User: I want to learn what improves an antibody Fv against the C-terminal target domain of a T9SS-secreted protein from Chryseobacterium carnipullorum. These are the sequences, numbered straight along each chain.
Target: MSDLHEFYYSVSDQKKYERKTSVYPDPVKEALTIQNAPSKEYKIFSMVGNLSLSGSLERDSIHVSGLTKRVYIIQIGDVIKKFIKD
Starting design, VH then VL: VH: QVQLQQSGPELVKPGVSVKISCKASGYTSIVSFTYWVKQRPGQGLEWIGWIIPVIGLTKYNEKFKGKATLTADTSSSTASMQLSSLTSEDSAVYFCARNEDDTIAYWGQGTSVTVSS VL: DIVLTQSPASLAVSLGQRATISCRASESLYDNVYNWLNWYQQKPGQPPKLLIYRASTLQSGIPARFSGSGSRTDFTLTINPVEADDVATYYCQQMYQIPLTFGSGTKLEIK

The two are predicted to dock like this:
């Protein structure tokens, strides 16, 4: 399993009742769906650290068709996920 | 405004390890990349790798896998790089740097490592 | 790995004149939105200082006499007019893909 597919938080503030945020499809071609997003604000970074896209969720989704095919990191509030653009 | 303070110069013998620290102060984004860069005397700049301190995710230049290990402690706002099995080729100035959105705009002052027999 | 070739390796320019530094990438740095090429200035004993990002955007606090141009594989840093404070080594750096790479540098001197 690649290290690029795993993310770790500090667990000092973890709560038992938190709904898990999910990001799909992975890989994605056109629209990324964010289930249980803790915020409407997002930032998408490339693996070199460039801010490739940012904005507010529209109907729990992000239009990503303009991103080049590569691995990205998305931040939504305090949640960080990795996804593959295909 | 972010400021990066690196640990002081190191003079060490071959074969040992050293750990260089990089302490951030000021405002920082939750997703901030800390980059590590090597510069040998009179030579250019080489990217070693990066770490996202808040989640500990790392990426290394293949050239430095096995040589460098990147870690971070968010409670102290400190990122660290350990260099193992030092040789004379590791004698260099090492920089930490952080991005602000899409720029690597903040640089530490550099840490000189000298490996002498 | 993307190789960045800078020219010239060194450059001597009179005060008040124009300095032009070239950076050529072995692969395109364009992602259909931006050209991911940065320029840095470095003086002896100091860290690199960001001048230009995304090929042509001036970093906050950098004098307007610094400008960047170019696209895809061919990029130029222009300093006009050159001042005494500009004596330094200049590096291009690609922010397009890992591993991140830097040009070999161009040393600017006043003649």
């Amino acid at each position: 399993m690649s290290d690029l597919h795993e993310f770790y938080y500090s667990v000092s503030d973890q709560k038992k009742y938190e709904r898990k945020t999910s990001v799909y499809p992975d890989p994605v071609k056109e629209a990324l769906t964010i289930q249980n997003a803790p915020s409407k604000e997002y930032k998408i970074f490339s693996m070199v650290g460039n801010l490739s896209l940012s904005g507010s969720l529209e109907r729990d989704s992000i239009h990503v068709s303009g991103l080049t095919k590569r691995v990205y990191i998305i931040q939504i509030g305090d949640v960080i996920k990795k996804f593959i653009k295909d | 405004q972010v400021q990066l303070q690196q640990s002081g110069p190191e003079l060490v013998k071959p074969g040992v390890s050293v750990k260089i620290s990089c302490k951030a102060s000021g405002y920082t984004s939750i997703v901030s990349f800390t980059y590590w860069v090597k510069q040998r005397p009179g030579q250019g700049l080489e990217w070693i790798g990066w770490i996202i301190p808040v989640i500990g995710l790392t990426k290394y230049n293949e050239k430095f896998k096995g040589k460098a290990t990147l870690t971070a402690d968010t409670s102290s706002s400190t990122a660290s790089m350990q260099l193992s099995s030092l040789t004379s080729e590791d004698s260099a100035v090492y920089f930490c740097a952080r991005n602000e959105d899409d720029t690597i705009a903040y640089w530490g002052q550099g840490t000189s490592v000298t490996v002498s027999s | 790995d993307i190789v960045l070739t800078q020219s010239p390796a060194s450059l001597a320019v009179s005060l008040g004149q124009r300095a032009t530094i070239s950076c050529r990438a072995s692969e395109s740095l364009y992602d259909n939105v931006y050209n991911w090429l940065n320029w840095y200035q470095q003086k002896p004993g100091q860290p690199p200082k960001l001048l230009i990002y995304r090929a042509s955007t001036l970093q906050s606090g950098i004098p307007a006499r610094f400008s960047g141009s170019g696209s895809r594989t061919d990029f130029t840093l222009t300093i006009n007019p050159v001042e005494a404070d500009d004596v330094a080594t200049y590096y291009c750096q690609q922010m397009y893909q890992i591993p991140l790479t830097f040009g070999s540098g161009t040393k600017l001197e006043i003649k």
How does this design sit on the target?

Advisor: Everything here, poses and rankings alike, comes from computer prediction; no assay has tested any of it. In the model, VH covers a largely greasy surface. Val31 and Phe33 in CDR-H1 pack on target Phe45, and Ile55 in CDR-H2 packs on target Phe7 and Ile80. The side chains of Tyr35 and Trp50 hydrogen-bond to the backbone of target Val48 and Met47. In CDR-H3, Asp101 forms a salt bridge with target Lys43. VL sits over the loop at target Val48, Gly49 and Asn50, using Trp36, Met95, Ile98 and Leu100.

User: Take two CDR-H2 swaps together, VH V54T and L57I. What happens?

Advisor: Val54 only grazes target Ser10 and Ile80, and Leu57 only grazes target Ile73. The variant ranks about level with the starting design, which stays the running best. Thr54 has no steady contact, while Ile57 now packs on target Phe7. Neither old side chain had much contact to lose, which may be why so little changes.

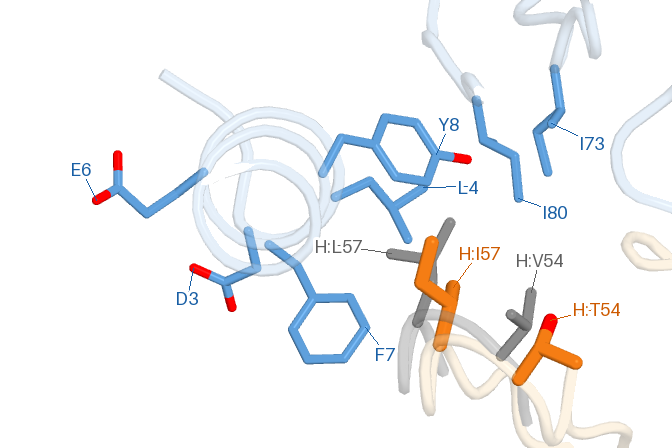
Close-up of VH V54T and L57I near target Phe7, Ile73 and Ile80, with old side chains gray, new ones orange and target residues blue. In every panel, a dashed line is a polar contact in that particular model; only those that persist from model to model count as bonds in the text.

User: And VH S29T, in CDR-H1?

Advisor: Ser29 makes only slight contact with target Gln75. Predicted affinity is essentially unchanged, so the starting design remains the running best. Thr29 has no steady contact with the target. This is a small polar residue replaced by another at the edge of the interface, so a neutral result is unsurprising.

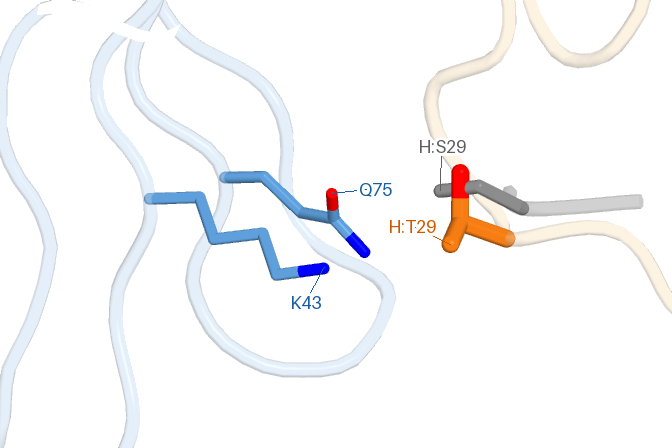
Close-up of VH S29T near target Lys43 and Gln75.

User: Next, a pair across both chains: VH F33L in CDR-H1 and VL Y96F in CDR-L3.

Advisor: Phe33 packs on target Phe45 and Gly49. Tyr96 reaches target Arg70 through a backbone hydrogen bond. The modelled interface deteriorates, and the pair is dropped. Neither new residue is placed with confidence, so there are no reliable new contacts to read. The pair alone can't say which swap is responsible.

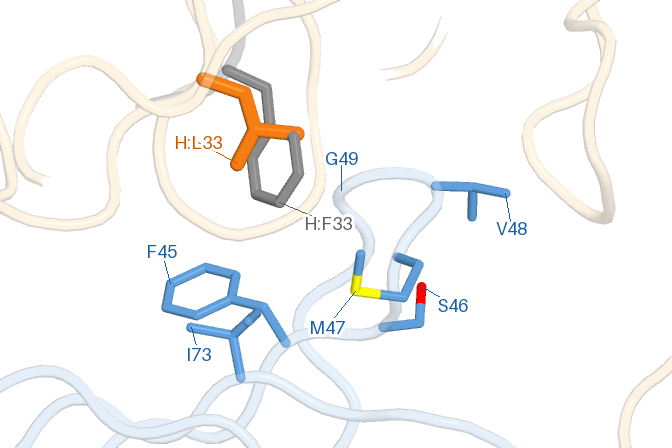
Close-up of VH F33L near target Phe45, Val48, Gly49 and Ile73.

User: Then what does VH F33L do alone?

Advisor: It removes the same packing on target Phe45 and Gly49, with VL Tyr96 left intact. This variant also ranks worse than the running best, which is still the starting design. Leu33 again lacks a confident position. So F33L is enough to cause a loss, and any share from Y96F stays unknown. Leucine is greasy but smaller and not aromatic, so it probably replaces the phenylalanine ring poorly.

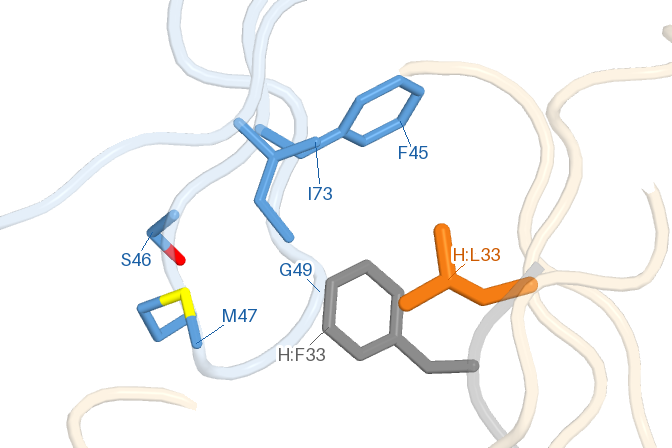
Close-up of VH F33L alone, near target Phe45, Gly49 and Ile73.

User: Over to VL M95F, in CDR-L3.

Advisor: Met95 packs on target Val48, Gly49 and Asn50, and its backbone hydrogen-bonds to Asn50. The variant is superior by the score and becomes the running best, so Phe95 is carried forward. Phe95 makes the same listed contacts as Met95. They therefore don't explain the gain, though a greasy aromatic ring plausibly suits this packing site.

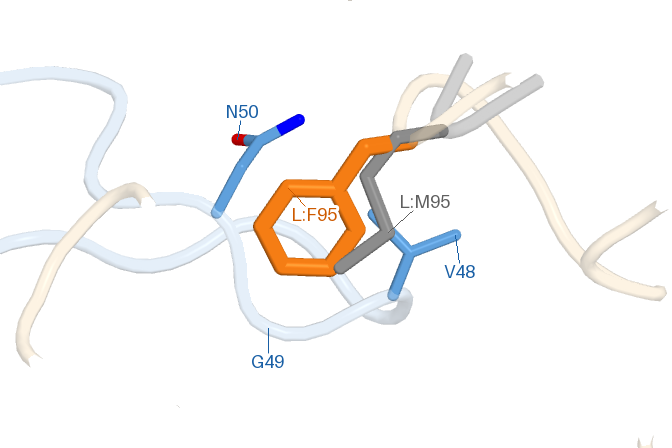
Close-up of VL M95F near target Val48, Gly49 and Asn50.

User: With Phe95 in place, try two more CDR-L3 swaps together: VL Y96L and I98N.

Advisor: In the running best, Tyr96 packs on target Arg70 and keeps its backbone hydrogen bond there, while Ile98 packs on target Val48. Predicted affinity falls sharply, and the pair is rejected. The pose shifts, Leu96 only grazes target Lys82, and Asn98 has no steady contact. VH Ile30, VH Lys59 and VL Trp36 each lose a contact too. The two swaps can't be separated here.

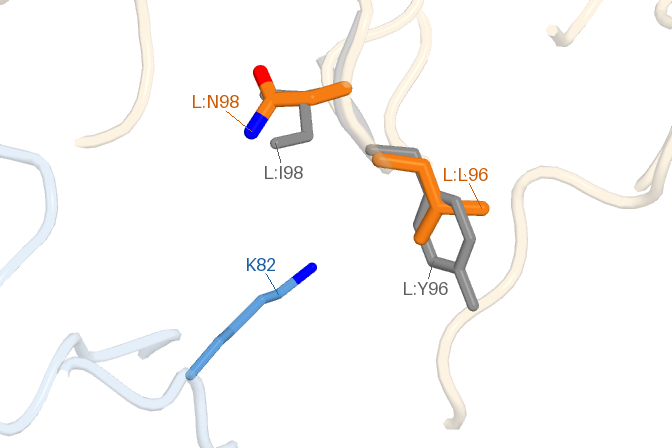
Close-up of VL Y96L and I98N near target Lys82, with the old binder laid onto the new pose.

User: So what about VL I98N by itself?

Advisor: The swap puts a polar amide where Ile98 packs on target Val48. Even alone it ranks far worse, so the running best keeps Ile98. Asn98 has no confident position. A polar side chain probably makes a poor substitute for a greasy one against valine, and this swap is enough for a large loss without Y96L.

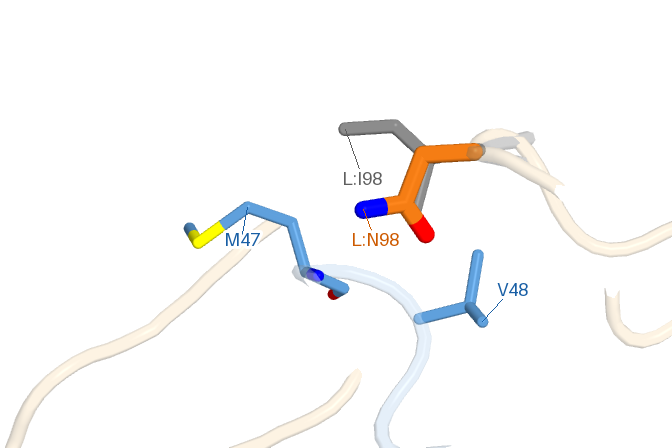
Close-up of VL I98N near target Met47 and Val48, with the variant laid onto the earlier design's pose.

User: VH I55L, in CDR-H2, looks like a gentle change of shape. How does it do?

Advisor: Ile55 packs on target Ile80. By the score, the variant is inferior to the running best, which stays as it was. Leu55 still packs on Ile80, but VH Lys59 loses its packing on target Met47. The direct contact survives, so the modelled contacts give no clear reason for the drop.

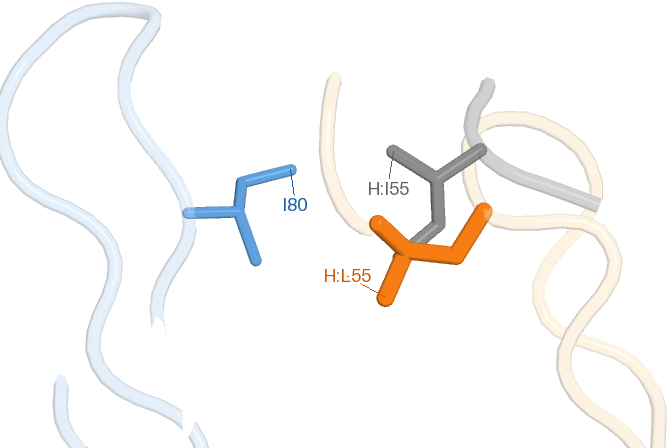
Close-up of VH I55L near target Ile80.

User: VL W36F, in CDR-L1, trades one aromatic residue for another.

Advisor: Trp36 packs on target Asn50 and Leu51. The modelled interface gets worse, and Trp36 is kept. Phe36 holds on to Asn50 but loses Leu51, while VL Ile98 gains packing on target Met47. Phenylalanine's smaller ring system probably covers less of this spot.

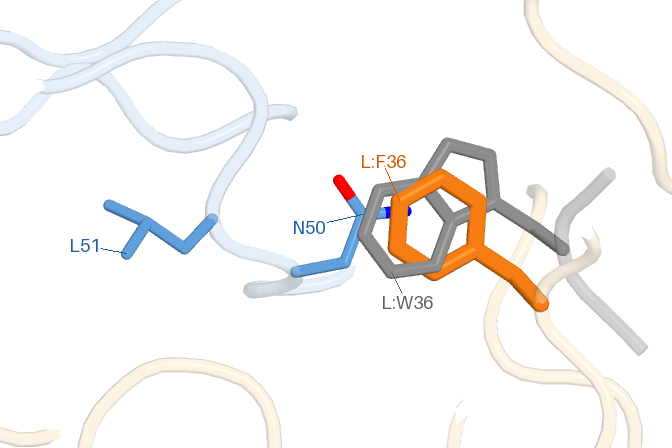
Close-up of VL W36F near target Asn50 and Leu51.

User: Another cross-chain pair: VH I30R in CDR-H1 with VL Y96L.

Advisor: Ile30 packs on target Gln75 and Asp78, and Tyr96 both packs on and backbone-bonds to target Arg70. This variant ranks far worse, leaving the running best unchanged. The pose shifts. Arg30 finds no steady contact, not even with the acidic Asp78, and Leu96 only grazes target Val48 and Arg70. VH Val31, Trp50 and Lys59 lose packing as well. Blame can't be divided between the two swaps.

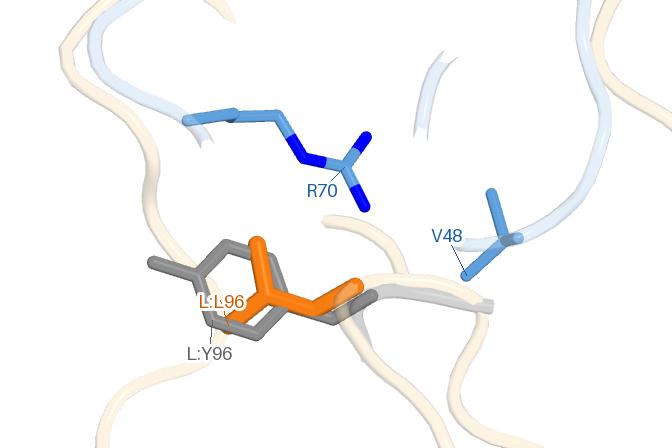
Close-up of VL Y96L near target Val48 and Arg70, with the old binder laid onto the new pose.

User: And VL Y96L paired with VH I52L, in CDR-H2?

Advisor: Ile52 only grazes target Ile73, while Tyr96 has the Arg70 contacts just described. Predicted affinity falls, though less drastically than with I30R, and the pair isn't kept. Leu96 retains the backbone hydrogen bond to Arg70 but not the packing. Leu52 has no steady contact, and VH Lys59 loses target Met47. Losing the tyrosine ring may matter, but Y96L hasn't been isolated.

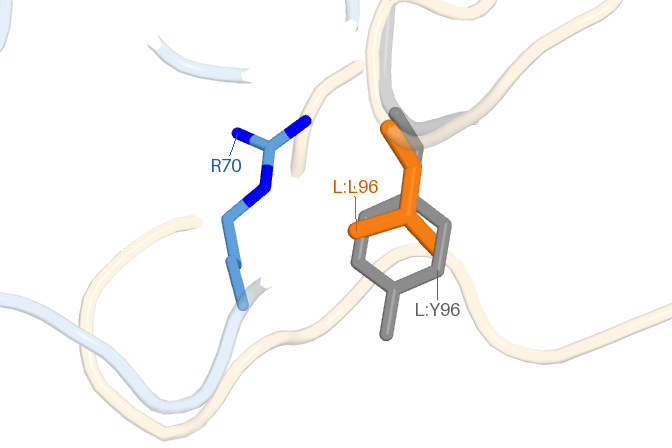
Close-up of VL Y96L near target Arg70, with the old binder laid onto the new pose.

User: What does a larger side chain do at the end of CDR-L3, as in VL L100Y?

Advisor: Leu100 packs on target Val48. With tyrosine there, the modelled interface deteriorates badly, and Leu100 stays in the running best. Tyr100 has no confident position. Its bulkier ring and polar hydroxyl are probably a poor match for the space that leucine fills.

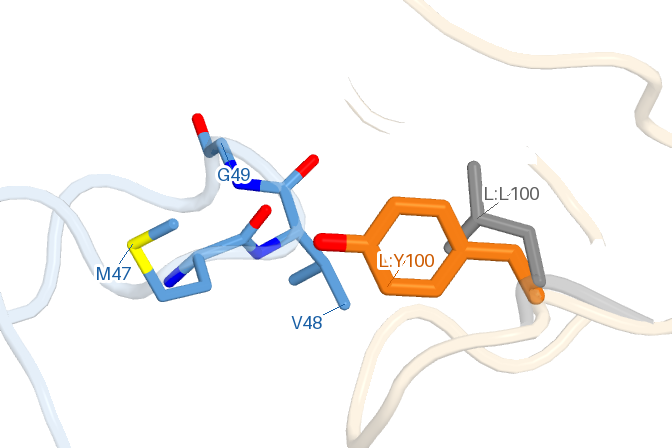
Close-up of VL L100Y near target Met47, Val48 and Gly49, with the variant laid onto the earlier design's pose.

User: Back to position 95, with VL F95Q.

Advisor: Phe95 packs on target Val48, Gly49 and Asn50, with a backbone hydrogen bond to Asn50. The variant ranks worse than the running best, so Phe95 remains. Gln95 keeps the backbone bond and adds another hydrogen bond to Asn50, but its packing shrinks to Asn50 alone. Contacts made by VH Asn99, VL Trp36 and VL Tyr96 also drop out. The extra polar contact apparently doesn't repay the lost greasy packing.

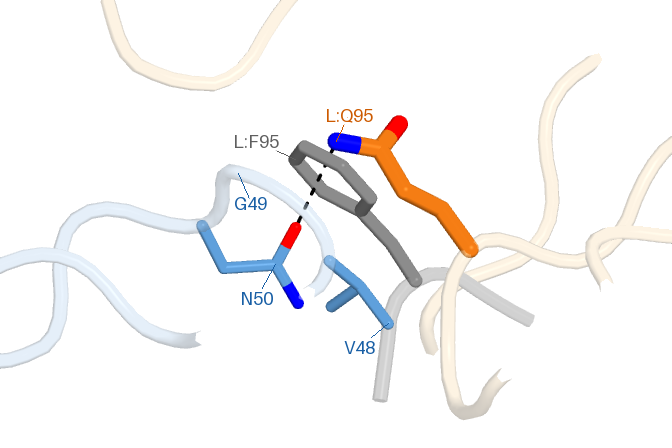
Close-up of VL F95Q near target Val48, Gly49 and Asn50.

User: Now two VH swaps to greasier residues: S29F in CDR-H1 and T58I in CDR-H2.

Advisor: Ser29 only grazes target Gln75, and Thr58 has no steady contact. Together the swaps rank better, giving a new running best that carries Phe29 and Ile58 as well as VL Phe95. The pose shifts. Ile58 packs on target Tyr8 and Ser10 and shares a backbone-to-backbone hydrogen bond with Tyr8. Phe29 has no steady contact, while VH Trp50 gains packing on target Phe7 and Ile73. Ile58's new contacts suggest that it helps, but the swaps were never separated.

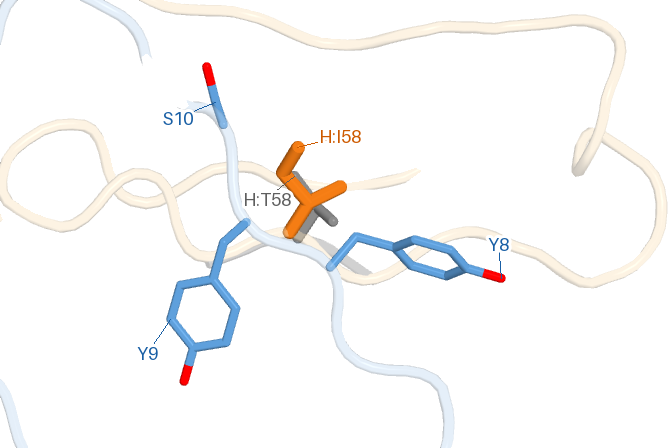
Close-up of VH T58I near target Tyr8, Tyr9 and Ser10, with the old binder laid onto the new pose.

User: On that design, what does VH E100D do in CDR-H3?

Advisor: Glu100 has no steady contact with the target. The score barely moves, so the running best stands. Asp100 has no steady contact either, although VH Ala72 loses its backbone hydrogen bond to target Ser12. The swap keeps the negative charge and changes only the length, away from direct contact.

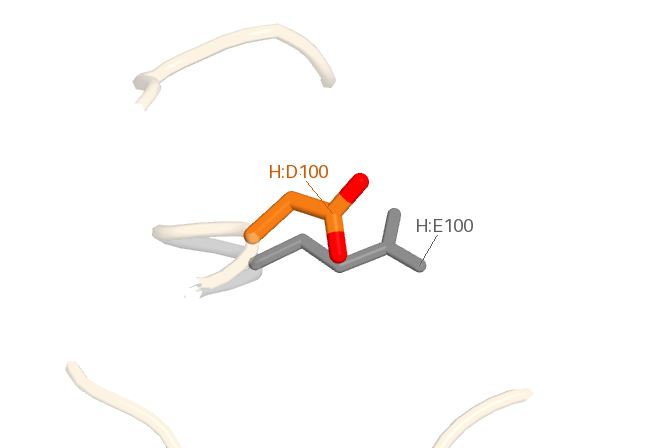
Close-up of VH E100D, with no target residue close enough to be drawn.

User: Does VL I98N behave differently on this newer design?

Advisor: Ile98 now packs on target Met47 as well as Val48. The variant is again inferior by the score, plainly though not as severely as before, and Ile98 stays. This time Asn98 is placed: it hydrogen-bonds to the backbone of Met47 and still packs on Val48. VH Phe33, Trp50 and Leu57 each lose a contact elsewhere. That one hydrogen bond seems not to make up for the greasy side chain.

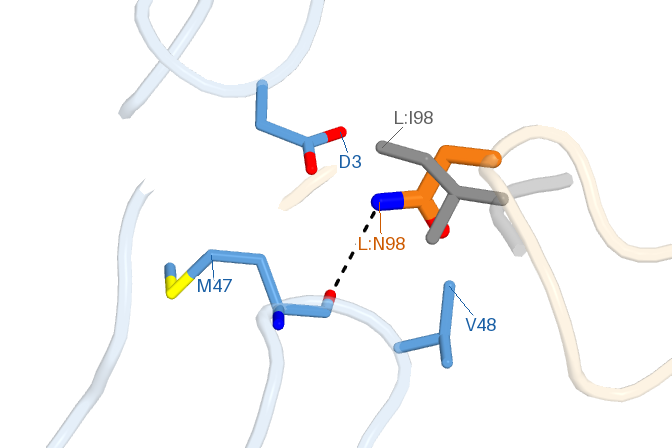
Close-up of VL I98N near target Asp3, Met47 and Val48.

User: And VH D101I, in CDR-H3?

Advisor: Asp101 forms the salt bridge with target Lys43, shares a backbone-to-backbone hydrogen bond with target Leu51 and packs on Leu51. Predicted affinity falls, and the running best is unchanged. Ile101 keeps only the Leu51 packing. An uncharged side chain can't pair with lysine, which probably accounts for some of the loss.

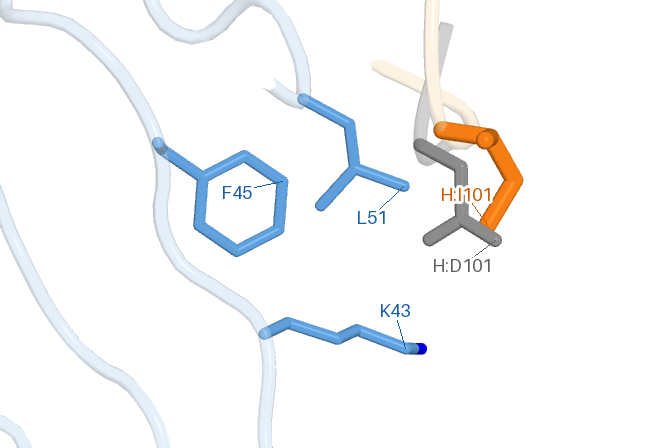
Close-up of VH D101I near target Lys43, Phe45 and Leu51.

User: Which design comes out on top overall, and how does it sit?

Advisor: The best is the start plus VL M95F, VH S29F and VH T58I, and it ranks far better than the start.
Final design, VH then VL: VH: QVQLQQSGPELVKPGVSVKISCKASGYTFIVSFTYWVKQRPGQGLEWIGWIIPVIGLIKYNEKFKGKATLTADTSSSTASMQLSSLTSEDSAVYFCARNEDDTIAYWGQGTSVTVSS VL: DIVLTQSPASLAVSLGQRATISCRASESLYDNVYNWLNWYQQKPGQPPKLLIYRASTLQSGIPARFSGSGSRTDFTLTINPVEADDVATYYCQQFYQIPLTFGSGTKLEIK
Its predicted interface is moderately confident. VH Phe33 packs on target Phe45, Gly49 and Ile73, Trp50 on Phe7, Met47 and Ile73, and Ile58 on Tyr8 and Ser10. VH Asp101 keeps its salt bridge with Lys43, and VH Lys65 forms another with target Glu6. VL Phe95, Ile98 and Leu100 gather around Val48.

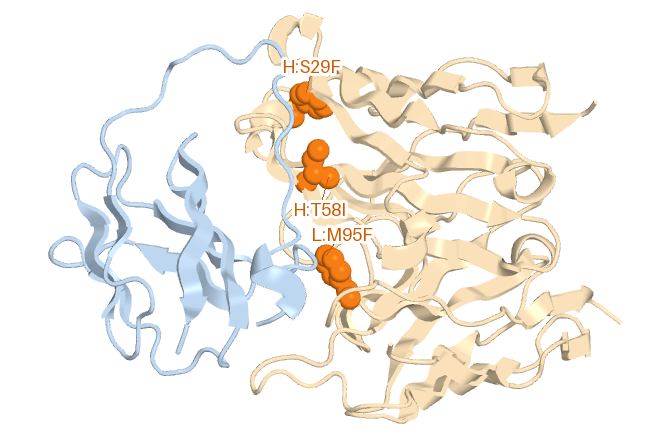
The whole final complex, with the target pale blue, the binder pale orange and the side chains that differ from the start as orange spheres.

User: What, then, does this target want from a binder?

Advisor: The predictions favor greasy side chains of the right size around target Val48. At VL position 95, phenylalanine ranks above methionine, and glutamine falls below phenylalanine. Position 98 favors isoleucine over asparagine on both designs tried, and position 100 favors leucine over tyrosine. VL Trp36 and VH Phe33 do better as large aromatics than as their smaller replacements, and VH Ile55 is preferred to leucine for reasons the contacts leave unclear.

VH position 101 calls for an acid facing target Lys43. Isoleucine at VH 58 looks promising beside target Tyr8, but it was only tried with S29F. VL Tyr96 is probably worth keeping, though every swap there came with another. VH Tyr35 and Trp50 make central contacts but were never changed, so their importance is only implied.

Avoid putting polar side chains into the greasy VL contacts, even when they gain a hydrogen bond, and avoid removing the charge opposite Lys43. Conservative swaps at positions with little contact, such as S29T and E100D in VH, change little in the predictions.